An arginine on one helix of the target, an anti-sigma factor antagonist, stands out at this site: it reaches across to hydrogen-bond with the backbone of the starting antibody's light chain. All structures and outcomes here are computer predictions, not measurements.

Target: MPRPAEHPSDRDGEGDEERGGLHVVTGREGATRVVTVTGELDHDTGDVLRRALALPADEGPEDEGLERIVVDLTGLRFCDSTGLNILLRTRLDAETAGLRMELAGPRPVVARLFALTGVDGVLRIHPDLGAALRAPRPVADAPPSDGD

Starting antibody Fv: VH: EVQLQQSGPELVQPGASVKISCKTSGYISKYDPIHWVKQSHGKSLEWIGGIVPGTDKTSYKQSFKDKATLTVDKSSSTAYMELNSLTSEDSAVYYCATQKLAYWGQGTLVTVSA VL: DILLTQSPAILSVSPGERVSFSCRASQSIDDYLHWFQQRINGSPRLLIEYAKSLASGIPSRFSGSGSGTDFTLTINSVESEDIADYYCQQDFSYPYTFGSGTKLEIK

Predicted starting complex, target first:
């Protein structure tokens, strides 16, 4: 039974300290869904992330909706091909739904996997969550013009 | 929990068109696709396509691209599938489903008279 | 398109027996394989998602295993309400595809 994220402190204050475990907390900051991932992401733990990254529940007809999903990876110690496929599939699903998907804070071992596989060429990666939340709109592949 | 209520059975003649509705008991999510699935008598399930309500973006299995048209009316929380140029091979039960096929309508039987 | 091959077409077992359903994909789909039950006159019902995760409200006698190309659904003690057709389905890539189904009969 997943608990809804009410507040960062609603967690018991500990990250996922067990080998092979994965802990995922979801929240919302304005038009951004924030998904915070801690632990190890592999074949045995991937379903937790898939459920958390399922395209977000609509808050109702009055909600203007989300503009993006940011996955905070600062607590992620390991990621295999299952984790990579989950992130890439979610990007495609989000794009179809009119959302951006961005990553924040991958540790060096995970960042090297992203570079080797080309993920950093298709997903915007911020140095940390704070940087992601402060970034206004991406100036991604826009033509080089003065009027960005 | 989402509940999907589909329109009733259709008996139609070859060459005609039919439009099947799929109404949610609650609010249609602008993010979750509404999928449509065909099941001919004694045969397996076949995915037809899906539509994202917030963007109206559609995806179709190639064999259905000229057969089916998917639309959605967010104000009435209703998705539609229109099947054109009906033949006996289109006789089947048609389902709508959402949330990665976790929730299904009750099915709509379409019978194309010979 | 990714072909899902289910075998056998029909399983006949006695109540309380353990039964397994096979699904084989024409290419690796990692664990993007889901299992559905369809009772006579009913809509499909999700049993297992992502090869082995039990869907909400599904009895624990159902379990799934496998990854890549070979997948198995197991009922560890068959009950009479389990009489149904069982389908595997993949959402690794479009178009989504289903297996041809396995009919479970109770002797």

That arginine is R89. Target residues have no prefix, while H: and L: mark the antibody's heavy and light chains, each numbered sequentially.

What happens with H:K100N and L:Y32R? H:K100 in CDR-H3 forms a salt bridge with D93, and L:Y32 in CDR-L1 grazes R50, N85, I86 and R89.

Result: The pair is predicted to be damaging, with no reliable pose. Asparagine cannot keep the salt bridge, and arginine may be repelled by R50 and R89.

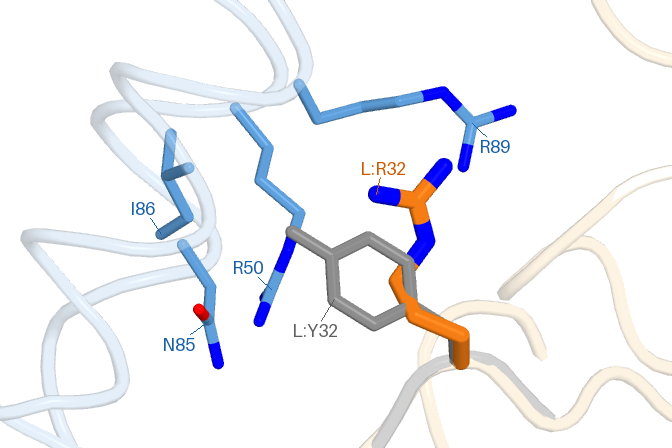
L:Y32R near R50, N85, I86 and R89, with the old side chain gray, the new one orange and the target blue. Throughout, dashed lines are the polar contacts of just the one model drawn; the discussion ignores those that don't recur across predictions.

How do H:Y27S, H:K100R and L:D31N fare? H:Y27 in CDR-H1 rests on G60 and P61, H:K100 pairs with D93, and L:D31 touches H43 and pairs with R50.

Result: They are predicted to destabilize the complex, and the pose is uncertain. Losing the charge opposite R50 is one possible cause.

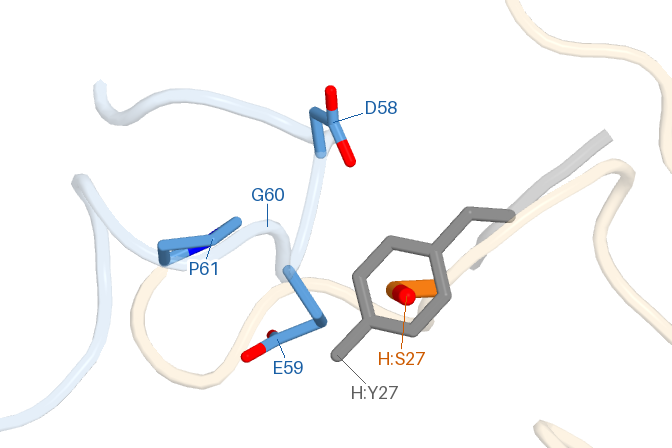
H:Y27S beside D58, E59, G60 and P61.

What about H:V52I, L:D31S and L:E49D? H:V52 in CDR-H2 lies against A97, while L:D31 and framework residue L:E49 form salt bridges with R50 and R51.

Result: A harmful effect is predicted, without a dependable pose. Removing one acid and shortening another may weaken the pairing with these arginines.

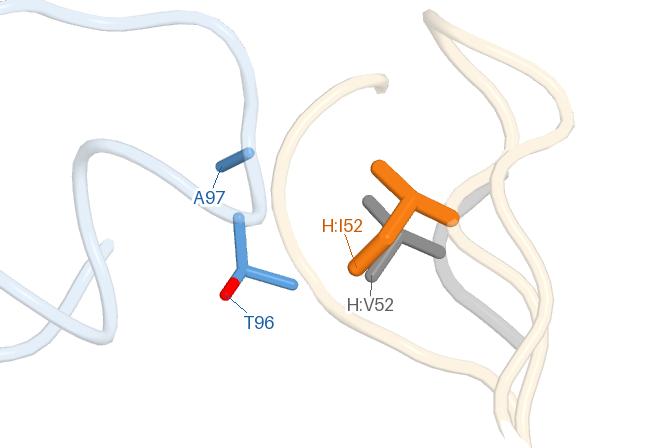
H:V52I beside T96 and A97.

What do H:D32Y and L:Y50W do? H:D32 in CDR-H1 only brushes L55, and L:Y50 in CDR-L2 leans on R50.

Result: This mutant is predicted to stabilize the complex greatly and becomes the running best. H:Y32 hydrogen-bonds to the L55 backbone and covers L55, P56 and A57, a nonpolar loop stretch that probably suits a ring better than a short acid. L:W50 still leans on R50. L:D91 gains a salt bridge with R89, though a few contacts elsewhere lapse.

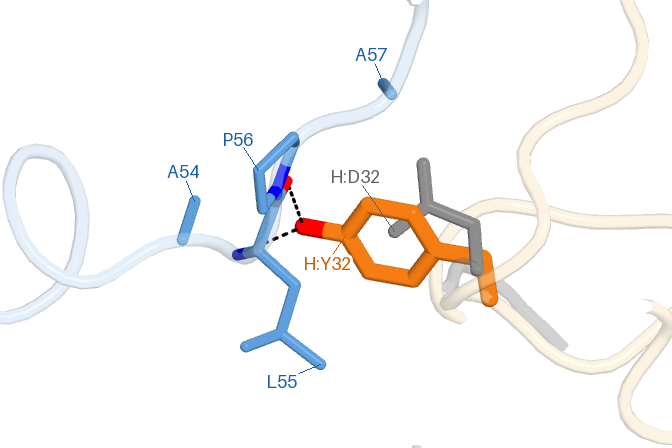
H:D32Y beside A54, L55, P56 and A57.

How does the running best take H:S29H and L:L54I? H:S29 in CDR-H1 hydrogen-bonds to the P56 backbone, and L:L54 in CDR-L2 hardly reaches R51.

Result: The prediction is severely damaging, and no trustworthy pose emerges. Histidine may be too bulky where serine approaches the backbone so closely.

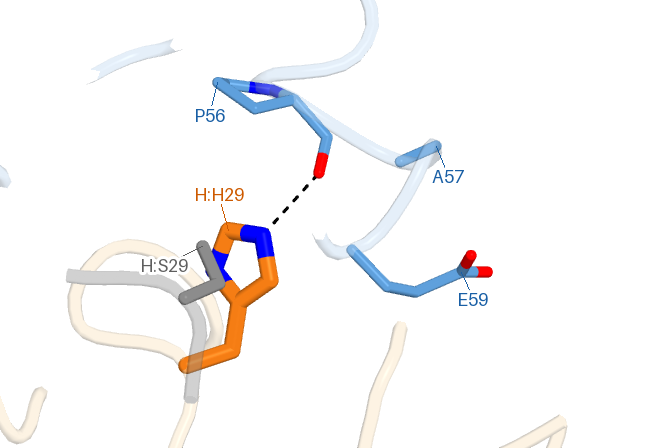
H:S29H beside P56, A57 and E59.

What follows from H:Y27L, H:Y31R and L:Y32H? H:Y27 lies along E59 to P61, and L:Y32 against R89. H:Y31 nestles among L55, P56, E59, L66, A97 and L99, bonding to the L66 backbone.

Result: These edits are predicted to destabilize the complex sharply, leaving the pose unresolved. A charge in the largely hydrophobic niche of H:Y31 is a plausible culprit.

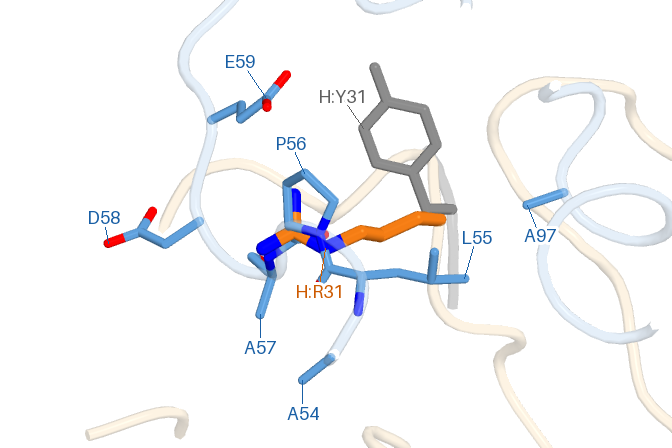
H:Y31R near the A54 to E59 stretch and A97.

What is the effect of H:I28T and L:Y32F? H:I28 in CDR-H1 has no lasting target contact, and L:Y32 rests on R89.

Result: The pair is predicted to be advantageous and joins the running best. The pose shifts: H:T28 makes a backbone-to-backbone hydrogen bond with E59, and L:F32 lies against both N85 and R89. H:K30 also engages E59, and L:Y96 bonds to R89. The ring apparently needs no hydroxyl, though either edit could drive the gain.

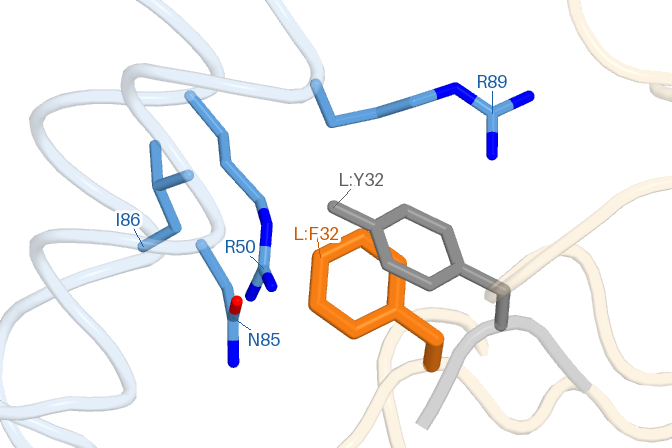
L:Y32F beside R50, N85, I86 and R89.

How do H:Y32R and L:S93H compare? H:Y32 bonds to the L55 backbone and touches L55 and A57, while L:S93 in CDR-L3 skims R89.

Result: They are predicted to be tolerated, with little change, and are not kept. H:R32 reproduces the tyrosine's contacts, and L:H93 has no steady partner. Reach and a hydrogen-bond donor may matter more at H:32 than aromaticity.

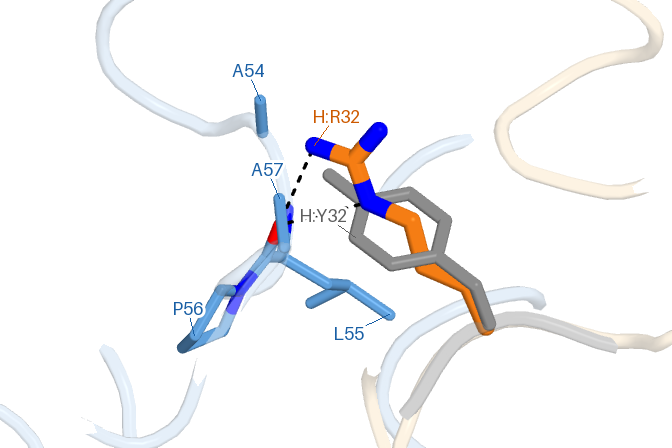
H:Y32R beside A54, L55, P56 and A57.

What comes of H:K57T, L:W50Y and L:Y94E? H:K57 in CDR-H2 touches T96, L:W50 leans on R50, and L:Y94 in CDR-L3 grazes R89.

Result: The trio is predicted to be helpful and is carried forward. H:T57 and L:Y50 keep the same partners, and L:E94 has no stable contact. H:Y31 gains a hydrogen bond to D63, while H:K30 lets go of E59. The contacts leave the cause unclear, but the return to L:Y50 suggests that H:D32Y was the important half of its pair.

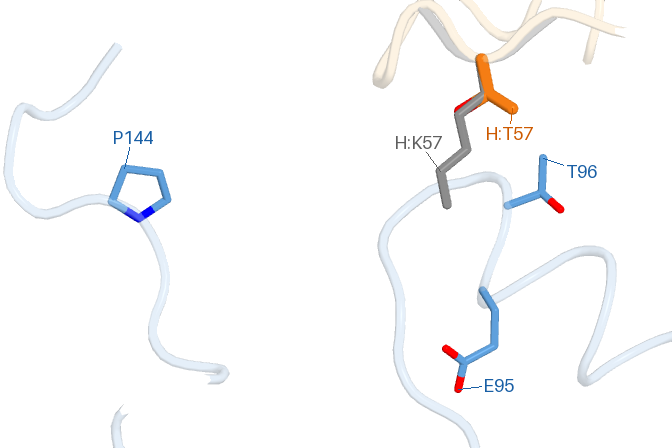
H:K57T beside E95, T96 and P144.

What happens with H:Y27I, L:D30T and L:D31T? H:Y27 now rests on D58. In CDR-L1, L:D30 hydrogen-bonds to N85 and L:D31 pairs with R50.

Result: This mutant is predicted to be very harmful and has no reliable pose. Stripping two acids from a loop facing an arginine-rich surface may be responsible.

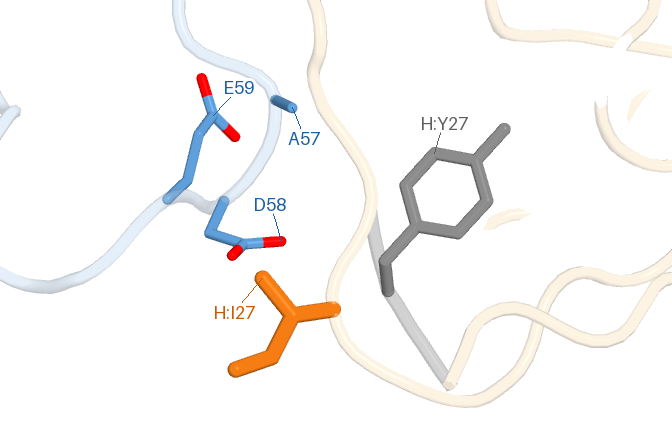
H:Y27I beside A57, D58 and E59.

What about L:Y50S and L:F92Y? L:Y50 lies against R50, and L:F92 in CDR-L3 just brushes R89.

Result: The complex is predicted to be strongly destabilized. L:S50 scarcely reaches R50, and L:Y92 only grazes the target's L92. H:Y31 and H:T55 lose their hydrogen bonds to D63 and T96. Serine probably lacks the broad face that either ring offered R50.

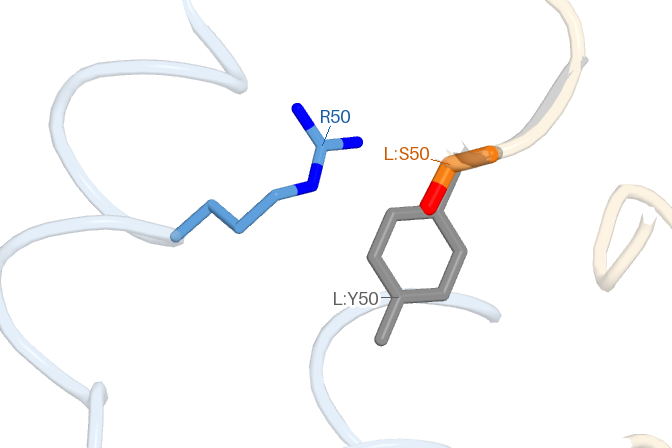
L:Y50S beside R50.

How do H:Y27R, H:T57A and L:S53F fare? H:Y27 touches D58, H:T57 touches T96, and L:S53 in CDR-L2 hydrogen-bonds to D47.

Result: Together they are predicted to be highly damaging. H:R27 forms a salt bridge with D58, but H:A57 all but loses T96, and L:F53 meets D47 without a hydrogen bond. H:Y31 also leaves D63. Reduced packing and a greasy ring against an acid may outweigh the new charge pair.

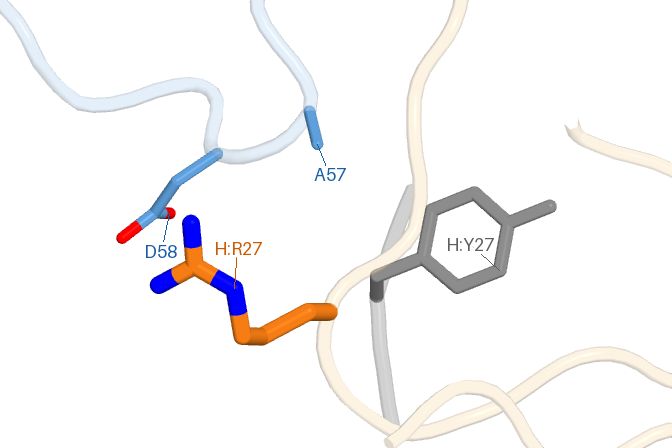
H:Y27R beside A57 and D58.

What do H:V52Y and L:F92Y do? H:V52 sits on A97, and L:F92 skims R89.

Result: The prediction is that they destabilize the complex. H:Y52 spreads over T96 and A97, L:Y92 still only skims R89, and H:Y31 loses D63. The larger ring may nudge the heavy chain out of place, though the contacts do not settle this.

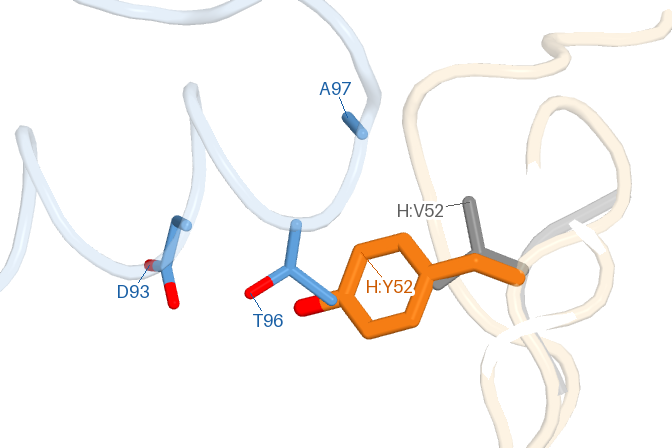
H:V52Y beside D93, T96 and A97.

What follows from H:S29D, H:K100R and L:Y50Q? H:S29 bonds to the P56 backbone and touches A57, H:K100 pairs with D93, and L:Y50 covers R50.

Result: A very harmful effect is predicted, with the pose in doubt. Aspartate cannot normally donate serine's hydrogen bond, and glutamine offers R50 no ring. Either could matter, as could arginine's different shape at H:100.

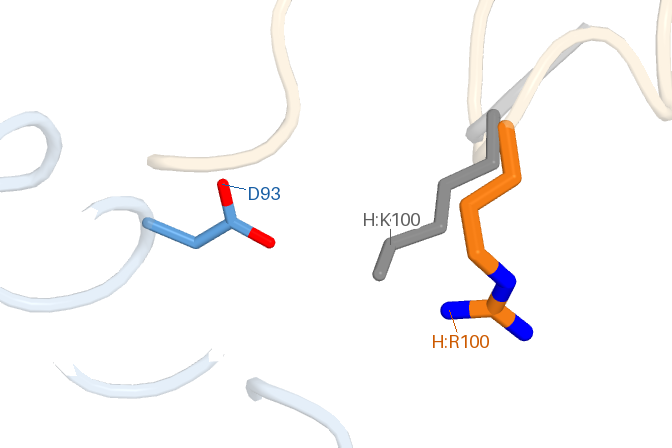
H:K100R near D93.

What is the effect of H:T55G and L:D30E? H:T55 in CDR-H2 bonds to the T96 backbone and touches A97, and L:D30 bonds to N85.

Result: These edits are predicted to destabilize the complex greatly, and no convincing pose appears. Glycine removes the bonding hydroxyl, and glutamate may overshoot N85.

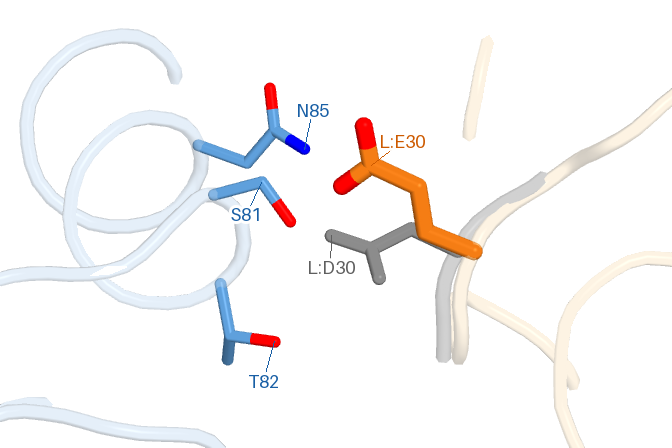
L:D30E near S81, T82 and N85.

How do H:Y27R and L:S53M compare? H:Y27 rests on D58, and L:S53 bonds to D47.

Result: The pair is predicted to be harmless but no improvement, and is not kept. H:R27 forms a salt bridge with D58 and bonds to the E59 backbone, while L:M53 touches D47. The earlier loss with H:Y27R therefore probably came from H:T57A or L:S53F. H:Y31 again leaves D63, so that contact alone seems dispensable.

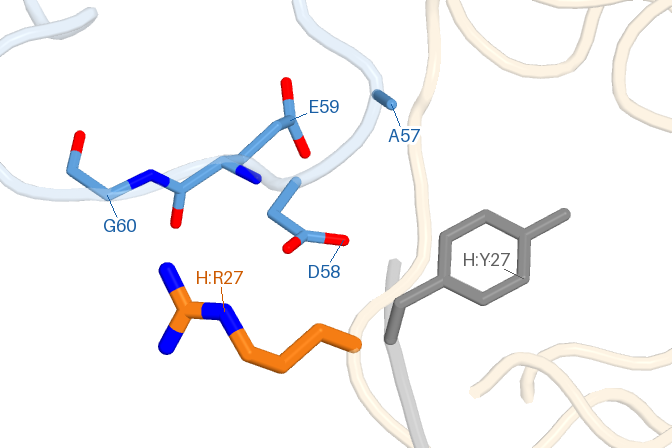
H:Y27R beside A57, D58, E59 and G60.

The best design overall carries H:I28T, H:D32Y, H:K57T, L:Y32F and L:Y94E. It is predicted to bind far better than the start, with a confidently modelled interface.

Final design: VH: EVQLQQSGPELVQPGASVKISCKTSGYTSKYYPIHWVKQSHGKSLEWIGGIVPGTDTTSYKQSFKDKATLTVDKSSSTAYMELNSLTSEDSAVYYCATQKLAYWGQGTLVTVSA VL: DILLTQSPAILSVSPGERVSFSCRASQSIDDFLHWFQQRINGSPRLLIEYAKSLASGIPSRFSGSGSGTDFTLTINSVESEDIADYYCQQDFSEPYTFGSGTKLEIK

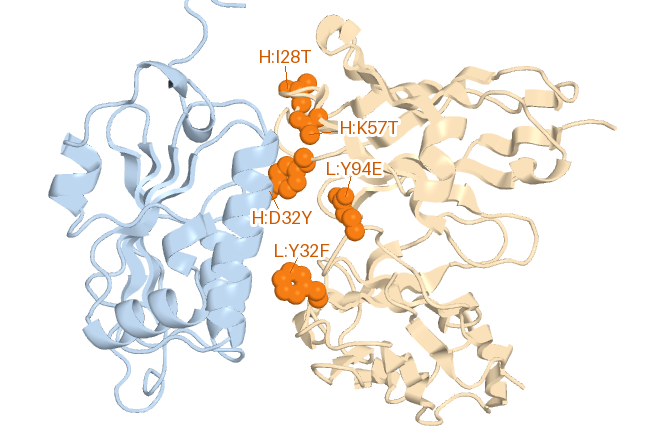
The final complex, with the target pale blue, the binder pale orange and side chains that differ from the start as orange spheres.

Because every mutant combines edits, the preferences of single positions are inferred. Along the L55 to A57 loop, the predictions favor serine at H:29, tyrosine at H:31 and a long hydrogen-bond donor, tyrosine or arginine, at H:32. Against the helix bearing D93, T96 and A97, they favor lysine at H:100, valine at H:52 and threonines at H:55 and H:57.

Around R50, N85 and R89, they favor aspartates at L:30, L:31 and L:91, with aromatic rings at L:32 and L:50. They disfavor removing those CDR-L1 acids or the ring over R50, placing positive charge at L:32 or H:31, enlarging H:29 or H:52, and trimming away the threonines that hold T96.